# A Two-Helix Minibinder on a WXG100 Family Secretion Target

## The starting pose

The target is a WXG100 family type VII secretion target from Kitasatospora, and the sequence below may be one domain of it.

Target sequence: MADIQLQHEAIDNAFQELISAAQTMQSNLDELVQQLQTLAQQSGSYKEAFQDFFKVVHDNETQMHDDIHKGAQILDTMNHTMRYADQAAAAGF

The starting design is a minibinder whose two helices are joined by a short loop.

Starting design: MSRARRILRAIRRRVLRFWRSVFSSVSPLIVEIAAKSGNKELLRKIEKTLDSFIDDLEGSDDDDDDDADDKQALLPQIRALKQAVSALLA

Predicted structure:
Amino acid sequence: MADIQLQHEAIDNAFQELISAAQTMQSNLDELVQQLQTLAQQSGSYKEAFQDFFKVVHDNETQMHDDIHKGAQILDTMNHTMRYADQAAAAGF
Amino acid sequence: MSRARRILRAIRRRVLRFWRSVFSSVSPLIVEIAAKSGNKELLRKIEKTLDSFIDDLEGSDDDDDDDADDKQALLPQIRALKQAVSALLA
């Protein structure tokens, strides 16, 4: 009984850390994209390269959100909870 | 509980692979545009944002070897990009 509760707390903490890190890095990505757009406008830079980059970001971000969402649902099913799905949704996933 | 840790590990790997894909795509773009720019103030902001990525990745404690491999591949890539931007500021 005590070992099961300690394992649940460790999984909860690890999942929260994963979600928090992903959320922070996504905010940093938004900043980077804005800085690059501004720099490219001032430099007269290659528009097609930015379109390719945005497509890479969009396609991979969609997959990451799906993987986080599916993983949260699996964890909730294993633990008979809704906690991980709620945490993912609150972080924007 | 072994399965739950495998699921968490799989999620971390896909998140890290997302960032590897992002930086593989953006690094040559940043270098090319930054080399043509004289806007050192904006380059300094990019350098600071790259530092934030590095800090986020270094602040992650993880005992899993699979996550360590992806993070060890990603961190040098971002550091090299930061160094290239820093050289343009000198």

Every structure here is modelled, and every effect on binding is a computed prediction, not a measurement.

Helix 1 provides most of the contact. Near its start, the binder's Ile7, Leu8 and Ile11 lie on a hydrophobic stretch that includes the target's Phe15, Leu18, Ile74 and Leu75. The binder's Arg14 forms a salt bridge with the target's Asp67. Further along, Phe18 and Trp19 cover the target's Leu29, and Leu29 and Ile33 of the binder reach the target's Phe50. In helix 2, the binder's Phe53 sits among the target's Met25, Asn28, Leu29 and Leu32. Each variant below is built on the current lead, which changes only when a variant outranks it.

## The start of helix 1 and the end of helix 2

The first variant carries the mutations isoleucine 7 to glutamine, lysine 36 to arginine, aspartate 56 to glutamate and leucine 57 to tyrosine. It is inferior to the current lead by the score, so the lead stays. The binder's Ile7 touches the target's Gly71, Ile74 and Leu75, whereas Gln7 keeps only Ile74. Glu56 loses the hydrogen bond that Asp56 makes to the target's Asn28. Arg36 gains one to the target's Tyr46, and Tyr57 stays on Met25 as Leu57 did. Polar glutamine probably suits the hydrophobic surface poorly, though the mutations are not separated.

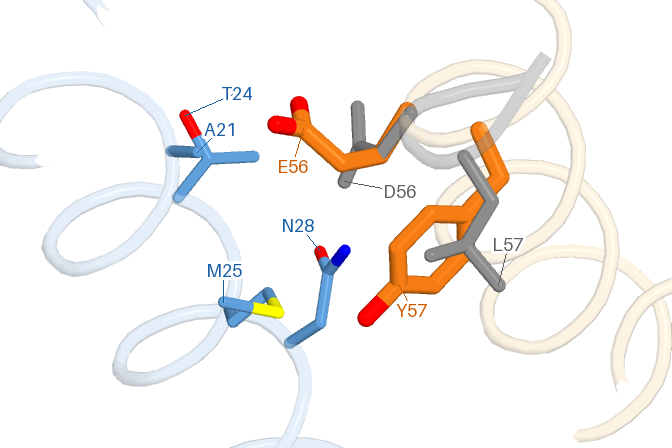
Aspartate 56 to glutamate and leucine 57 to tyrosine, with the old side chains in gray, the new ones in orange and the target's Ala21, Thr24, Met25 and Asn28 in blue. The close-ups each come from a single predicted structure, whose polar contacts are dashed; a bond that most other predictions lack is treated as absent in the text.

Next come valine 22 to tyrosine, alanine 34 to leucine, serine 37 to glutamine and phenylalanine 53 to aspartate. Predicted binding is greatly reduced, and the current lead is kept. The model finds no reliable placement for this variant. In the lead, the binder's Val22 rests on the target's Phe53, and the binder's Phe53 fills the space between Met25, Asn28, Leu29 and Leu32. A charged aspartate in that largely hydrophobic setting is a plausible cause.

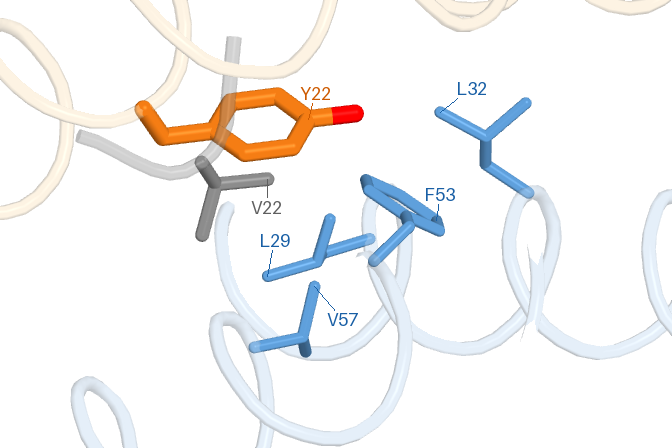
Valine 22 to tyrosine, shown with the target's Leu29, Leu32, Phe53 and Val57.

Another variant joins arginine 14 to tryptophan, phenylalanine 18 to glycine, serine 37 to valine and phenylalanine 53 to histidine. It is far inferior by the score, and the lead is unchanged. Again no dependable pose emerges. The lead's Arg14 pairs with the target's Asp67, while its Phe18 covers Leu29, Asn60, Glu61 and Met64. Glycine has no side chain with which to replace that coverage, which may contribute.

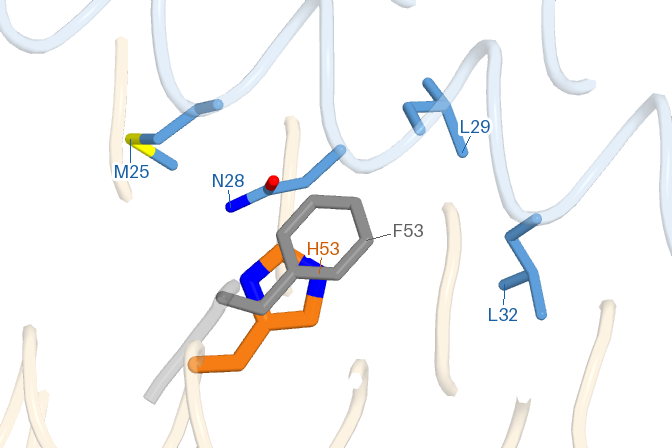
Phenylalanine 53 to histidine, shown with the target's Met25, Asn28, Leu29 and Leu32.

## The charged edge of helix 1 and the loop

Here the mutations are arginine 3 to phenylalanine, isoleucine 11 to glutamate, arginine 14 to asparagine and lysine 45 to arginine. Predicted binding falls sharply, and the lead stands. The variant's position on the target cannot be modelled with confidence. The binder's Ile11 had rested on the target's Leu18, Ile68 and Gly71, so a negative charge at 11 is likely to be unwelcome. The loss of Arg14's positive charge opposite Asp67 cannot be judged separately.

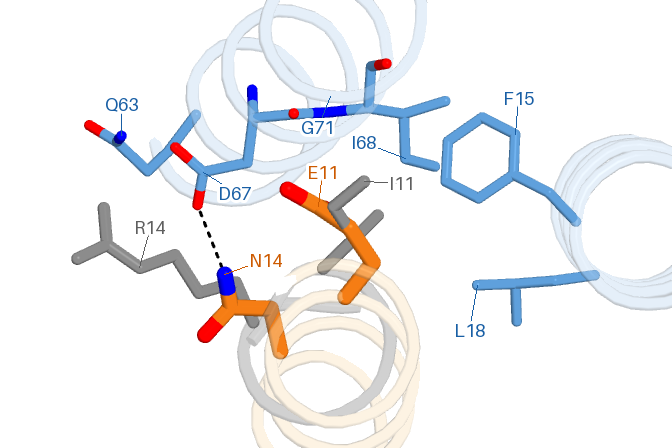
Isoleucine 11 to glutamate and arginine 14 to asparagine, shown with the target's Phe15, Leu18, Gln63, Asp67, Ile68 and Gly71.

The following variant has leucine 29 to methionine, isoleucine 30 to phenylalanine, alanine 34 to valine and asparagine 39 to tryptophan. By the score it is much inferior, leaving the lead in place. In the lead, the binder's Leu29 touches the target's Ala49 and Phe50, Ile30 touches Leu36, and Asn39 hydrogen-bonds to Gln42. Ala34 has no steady contact. With no trustworthy pose for the variant, the contacts do not show which mutation does the harm.

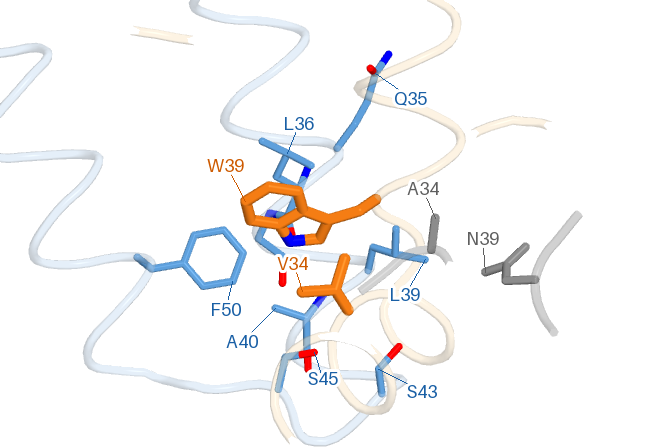
Asparagine 39 to tryptophan and alanine 34 to valine, with the variant laid onto the earlier design's pose beside the target's Gln35, Leu36, Gln37, Leu39, Ala40, Ser43, Ser45 and Phe50.

Methionine 1 to glutamate, tryptophan 19 to tyrosine, serine 37 to isoleucine and phenylalanine 53 to leucine are combined next. Predicted binding is again greatly reduced, and the lead is retained. This time the pose can be read. Tyr19 hydrogen-bonds to the backbone of the target's Met25 and Gln26, and Ile37 settles on Leu39. Glu1, however, keeps only Gln7 of Met1's neighbors, and Leu53 keeps only Asn28. Leucine is smaller than phenylalanine and lacks its ring, which may explain the lost coverage in helix 2.

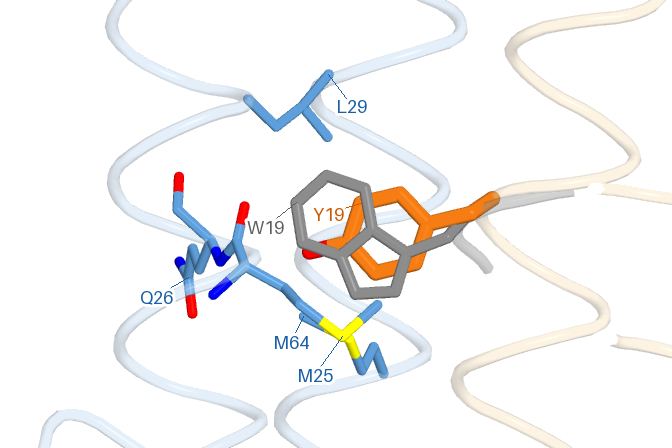
Tryptophan 19 to tyrosine, shown with the target's Met25, Gln26, Leu29 and Met64.

## The chain start and the middle of both helices

This variant contains methionine 1 to isoleucine, alanine 4 to glycine, leucine 43 to arginine and lysine 45 to glutamine. It scores below the current lead, which remains. Ile1 holds the target's Gln7 but loses His8 and Ile11. Gly4 only grazes the target's Ile11, on which Ala4 had rested, and residue 45 loses its backbone hydrogen bond to Gln35. Glycine's missing side chain probably costs some hydrophobic contact.

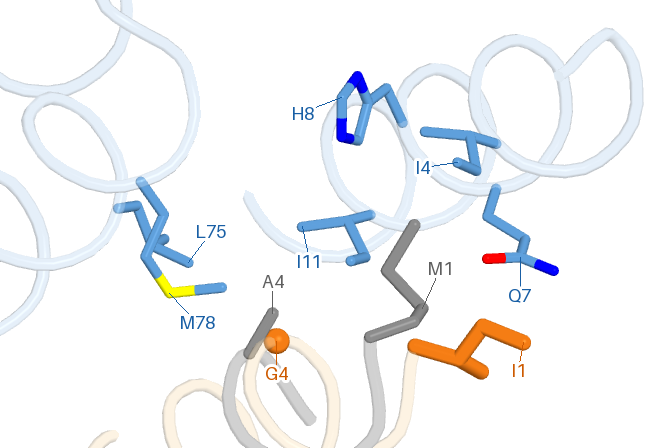
Methionine 1 to isoleucine and alanine 4 to glycine, shown with the target's Ile4, Gln7, His8, Ile11, Leu75 and Met78.

Valine 22 to threonine, isoleucine 30 to leucine, serine 52 to threonine and aspartate 56 to alanine follow. The result is far inferior by the score, and the lead holds. No stable arrangement is predicted. The binder's Val22 had touched the target's Phe53, and Ile30 had touched Leu36. Threonine is more polar than valine and may suit that phenylalanine less well. Asp56's hydrogen bond to Asn28 is also at stake, so the cause stays open.

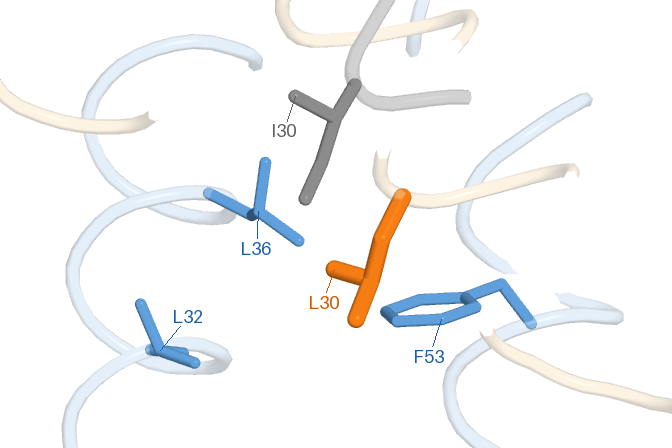
Isoleucine 30 to leucine, shown with the target's Leu32, Leu36 and Phe53.

Arginine 3 to lysine, alanine 4 to leucine, arginine 14 to glutamate and phenylalanine 53 to leucine make up another variant. Predicted binding is strongly reduced, with no change of lead. The modelled complex is too uncertain to read. Glu14 would put a negative charge where Arg14 had paired with the target's negative Asp67, so repulsion is a reasonable inference.

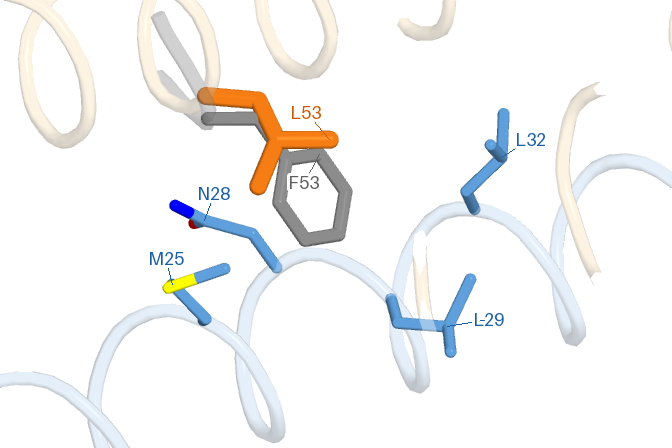
Phenylalanine 53 to leucine, shown with the target's Met25, Asn28, Leu29 and Leu32.

In the next variant the mutations are phenylalanine 18 to tyrosine, serine 25 to aspartate, valine 26 to proline and isoleucine 46 to leucine. It is inferior by a wide margin, and the lead persists. Its pose is not resolved. In the lead, the binder's Phe18 lies on Leu29, Asn60, Glu61 and Met64, Ser25 on Val56, Val26 on Phe53 and Ile46 on Gln35, all in the target. A charged aspartate beside Val56 may be one problem.

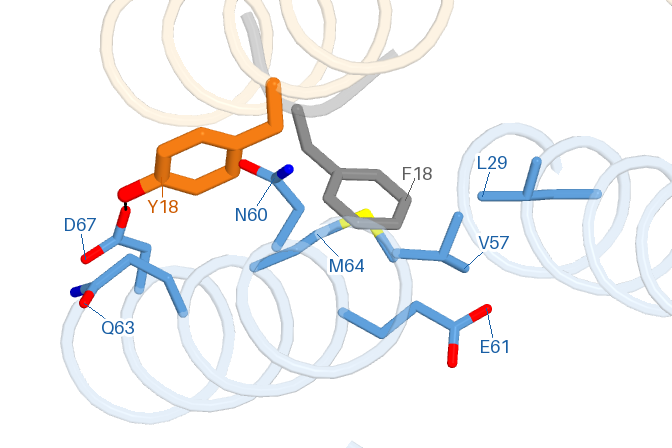
Phenylalanine 18 to tyrosine, shown with the target's Leu29, Val57, Asn60, Glu61, Gln63, Met64 and Asp67.

Methionine 1 to serine, arginine 3 to glutamate, phenylalanine 18 to alanine and lysine 36 to glutamine are then tried together. Predicted binding is reduced, and the lead is not replaced. Ala18 retains only the target's Asn60. Ser1 scarcely reaches Gln7, and Glu3 no longer holds Met78. Alanine is probably too small to cover what Phe18 covered.

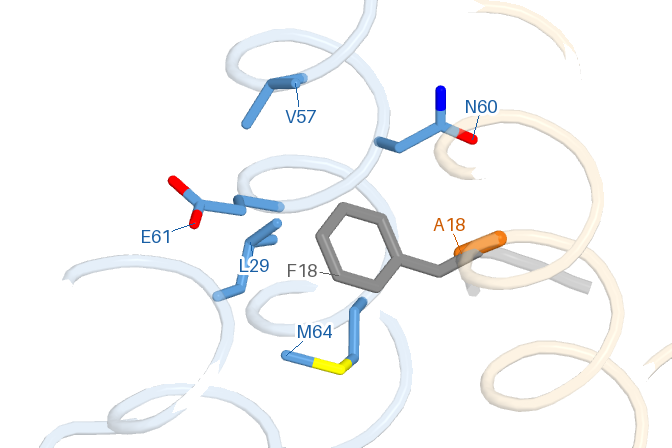
Phenylalanine 18 to alanine, shown with the target's Leu29, Val57, Asn60, Glu61 and Met64.

Isoleucine 33 to valine, lysine 45 to glutamate, threonine 49 to serine and leucine 57 to methionine form the next set. By the score this variant is far inferior, so the lead continues. The binder's Ile33 had touched the target's Leu39 and Phe50, Thr49 had touched Leu32 and hydrogen-bonded to Gln35, and Leu57 had touched Met25. Most of these replacements are chemically mild. Without a credible pose, the old contacts do not explain so large a drop.

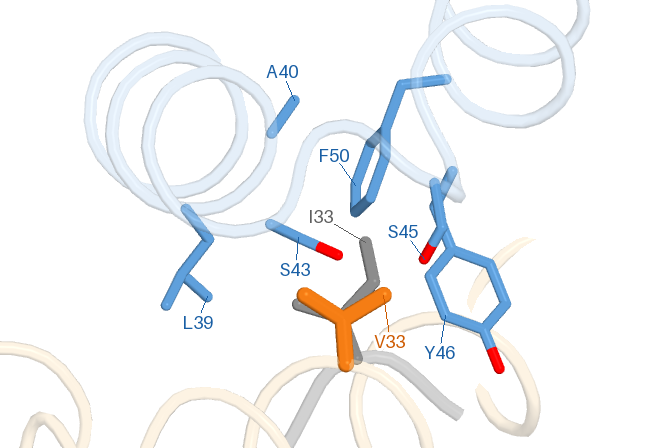
Isoleucine 33 to valine, shown with the target's Leu39, Ala40, Ser43, Ser45, Tyr46 and Phe50.

## The length of helix 1

Isoleucine 7 to valine, isoleucine 11 to valine, arginine 14 to lysine and valine 26 to isoleucine are all in helix 1. The variant is superior by the score and becomes the current lead. Val7 keeps the target's Gly71, Ile74 and Leu75. Val11 keeps Leu18 and Ile68 but gives up Gly71. Lys14 remains on Asp67, though without a modelled salt bridge. Ile26 keeps the target's Phe53 and adds Leu32 and Leu36, and the larger hydrophobic side chain may help there. The gain still belongs to the set, not to any one member.

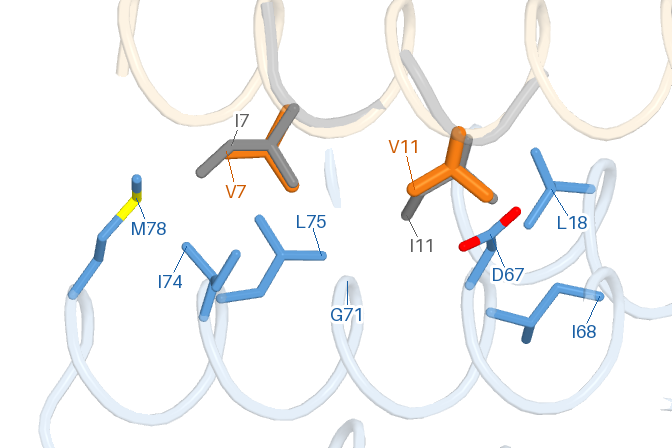
Isoleucine 7 to valine and isoleucine 11 to valine, shown with the target's Leu18, Asp67, Ile68, Gly71, Ile74, Leu75 and Met78.

On this lead, the mutations are valine 7 to phenylalanine, leucine 8 to phenylalanine, arginine 12 to glutamate and glutamate 32 to lysine. Predicted binding is greatly reduced, and the lead is kept. Phe7 loses the target's Leu75. Phe8 keeps Phe15 and gains Ala14 and Leu18, but leaves Ile11 and Leu75. Lys32 gives up Glu32's salt bridge with the target's Lys47 and lies on Tyr46 instead. The bulk of the new rings may disturb the start of helix 1, where neighboring contacts also disappear.

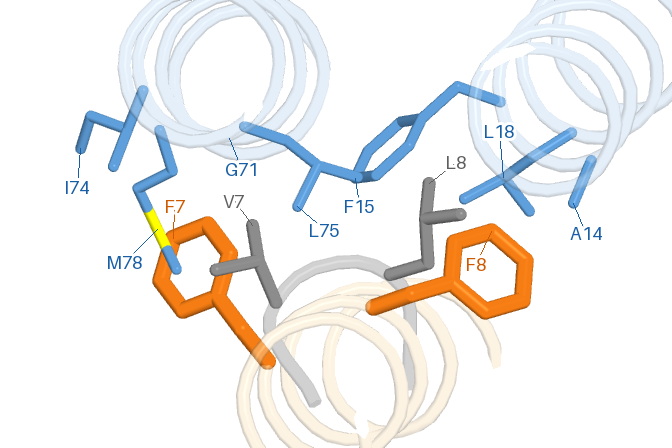
Leucine 8 to phenylalanine and valine 7 to phenylalanine, shown with the target's Ala14, Phe15, Leu18, Gly71, Ile74, Leu75 and Met78.

## Helix 2 and both ends of helix 1

Arginine 3 to proline, lysine 45 to threonine, lysine 48 to alanine and aspartate 56 to alanine come next. Predicted binding is improved, and this variant takes over as the current lead. Pro3 stays on the target's Met78, and Thr45 rests on Gln35, which Lys45 had only brushed. Residue 48 has no steady contact before or after. Ala56 keeps Met25 but loses the hydrogen bond to Asn28. Removing charge beside the hydrophobic Met78 and Met25 may help, although the variant does not isolate either position.

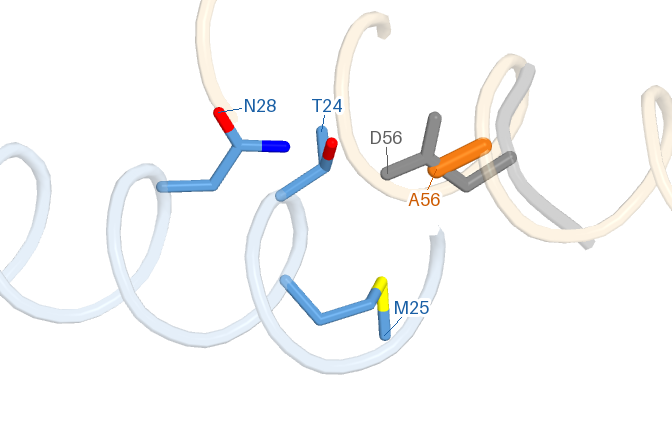
Aspartate 56 to alanine, shown with the target's Thr24, Met25 and Asn28.

Now isoleucine 30 to leucine, asparagine 39 to aspartate, leucine 42 to isoleucine and threonine 49 to alanine are introduced. The variant is inferior by the score, and the lead remains. Leu30 loses the target's Leu32 and Leu36, and Asp39 loses Leu39. Ile42 moves from Thr38 and Leu39 to Gln35 and Leu36. Ala49 cannot replace Thr49's hydrogen bond to Gln35, because its side chain is nonpolar, and this may be part of the cost.

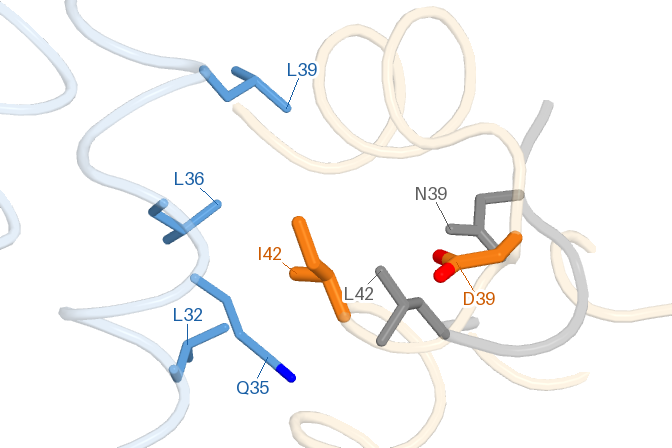
Leucine 42 to isoleucine and asparagine 39 to aspartate, with the old binder laid onto the new pose beside the target's Leu32, Gln35, Leu36 and Leu39.

Valine 7 to tryptophan, tryptophan 19 to methionine, leucine 29 to valine and threonine 49 to leucine are the next mutations. Predicted binding drops heavily, and the lead is preserved. Trp7 keeps the target's Ile74 and Met78 but loses Gly71 and Leu75. Met19 holds Met25 and releases Gln26 and Leu29, possibly because it is smaller than tryptophan. Val29 loses Ala49, and Leu49 gives up the hydrogen bond to Gln35.

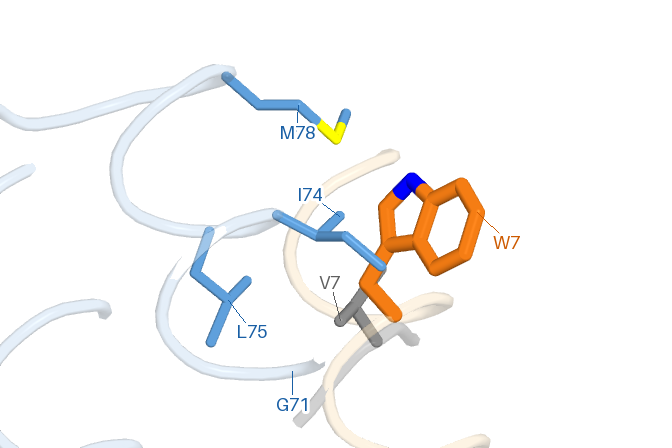
Valine 7 to tryptophan, shown with the target's Gly71, Ile74, Leu75 and Met78.

A further variant brings proline 3 to serine, alanine 4 to asparagine, arginine 12 to asparagine and isoleucine 33 to arginine. It is far inferior by the score, and the lead is unchanged. The prediction gives no firm pose. In the lead, the binder's Ile33 is surrounded by the target's Leu39, Ala40, Tyr46 and Phe50. A positive charge probably fits poorly there, but the other mutations also remove side chains that touch the target.

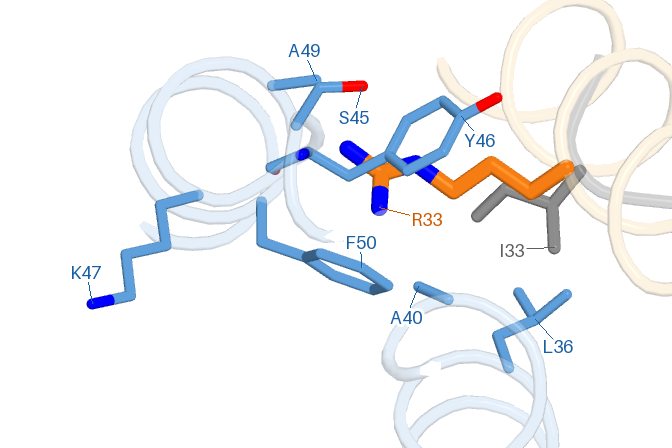
Isoleucine 33 to arginine, with the variant laid onto the earlier design's pose beside the target's Leu36, Ala40, Ser45, Tyr46, Lys47, Ala49 and Phe50.

## The complete interface

The best design overall is the lead that carries Pro3, Thr45, Ala48 and Ala56 along with the earlier Val7, Val11, Lys14 and Ile26. It is far superior to the starting design by the score, and its interface is predicted with confidence.

Final design: MSPARRVLRAVRRKVLRFWRSVFSSISPLIVEIAAKSGNKELLRTIEATLDSFIDALEGSDDDDDDDADDKQALLPQIRALKQAVSALLA

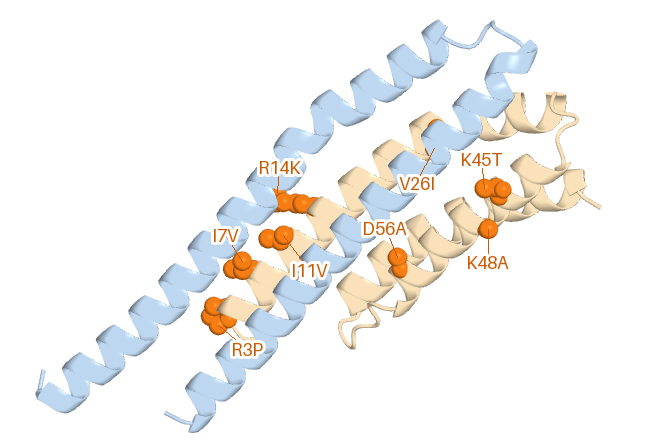
The whole final complex, with the target in pale blue, the binder in pale orange and the side chains that differ from the start as orange spheres.

## What this target wants from a binder

The predictions favor a long hydrophobic face on helix 1. At 7 and 11 they favor valine, while the variants with glutamine, phenylalanine or tryptophan at 7, or glutamate at 11, all rank lower. Position 14, facing the target's Asp67, appears to want a positive charge: arginine and lysine occur in the leads, and tryptophan, asparagine and glutamate only in inferior variants.

Phe18 and Trp19 are best kept as large aromatics, since every replacement tried at either comes with a loss. Position 26 favors isoleucine, and Ile30 and Ile33 are best left alone.

In helix 2, Phe53 looks central, as aspartate, histidine and leucine all appear in far inferior variants. Thr49 is worth keeping for its contact with the target's Leu32 and its hydrogen bond to Gln35. Alanine at 56 is less certain, because it occurs in both a superior and a far inferior variant.

The predictions advise against putting charge into the hydrophobic face, trimming its large side chains or adding bulk at position 7. Because mutations were always made in groups, these are preferences to test one at a time, and whether any of the designs truly binds is unknown.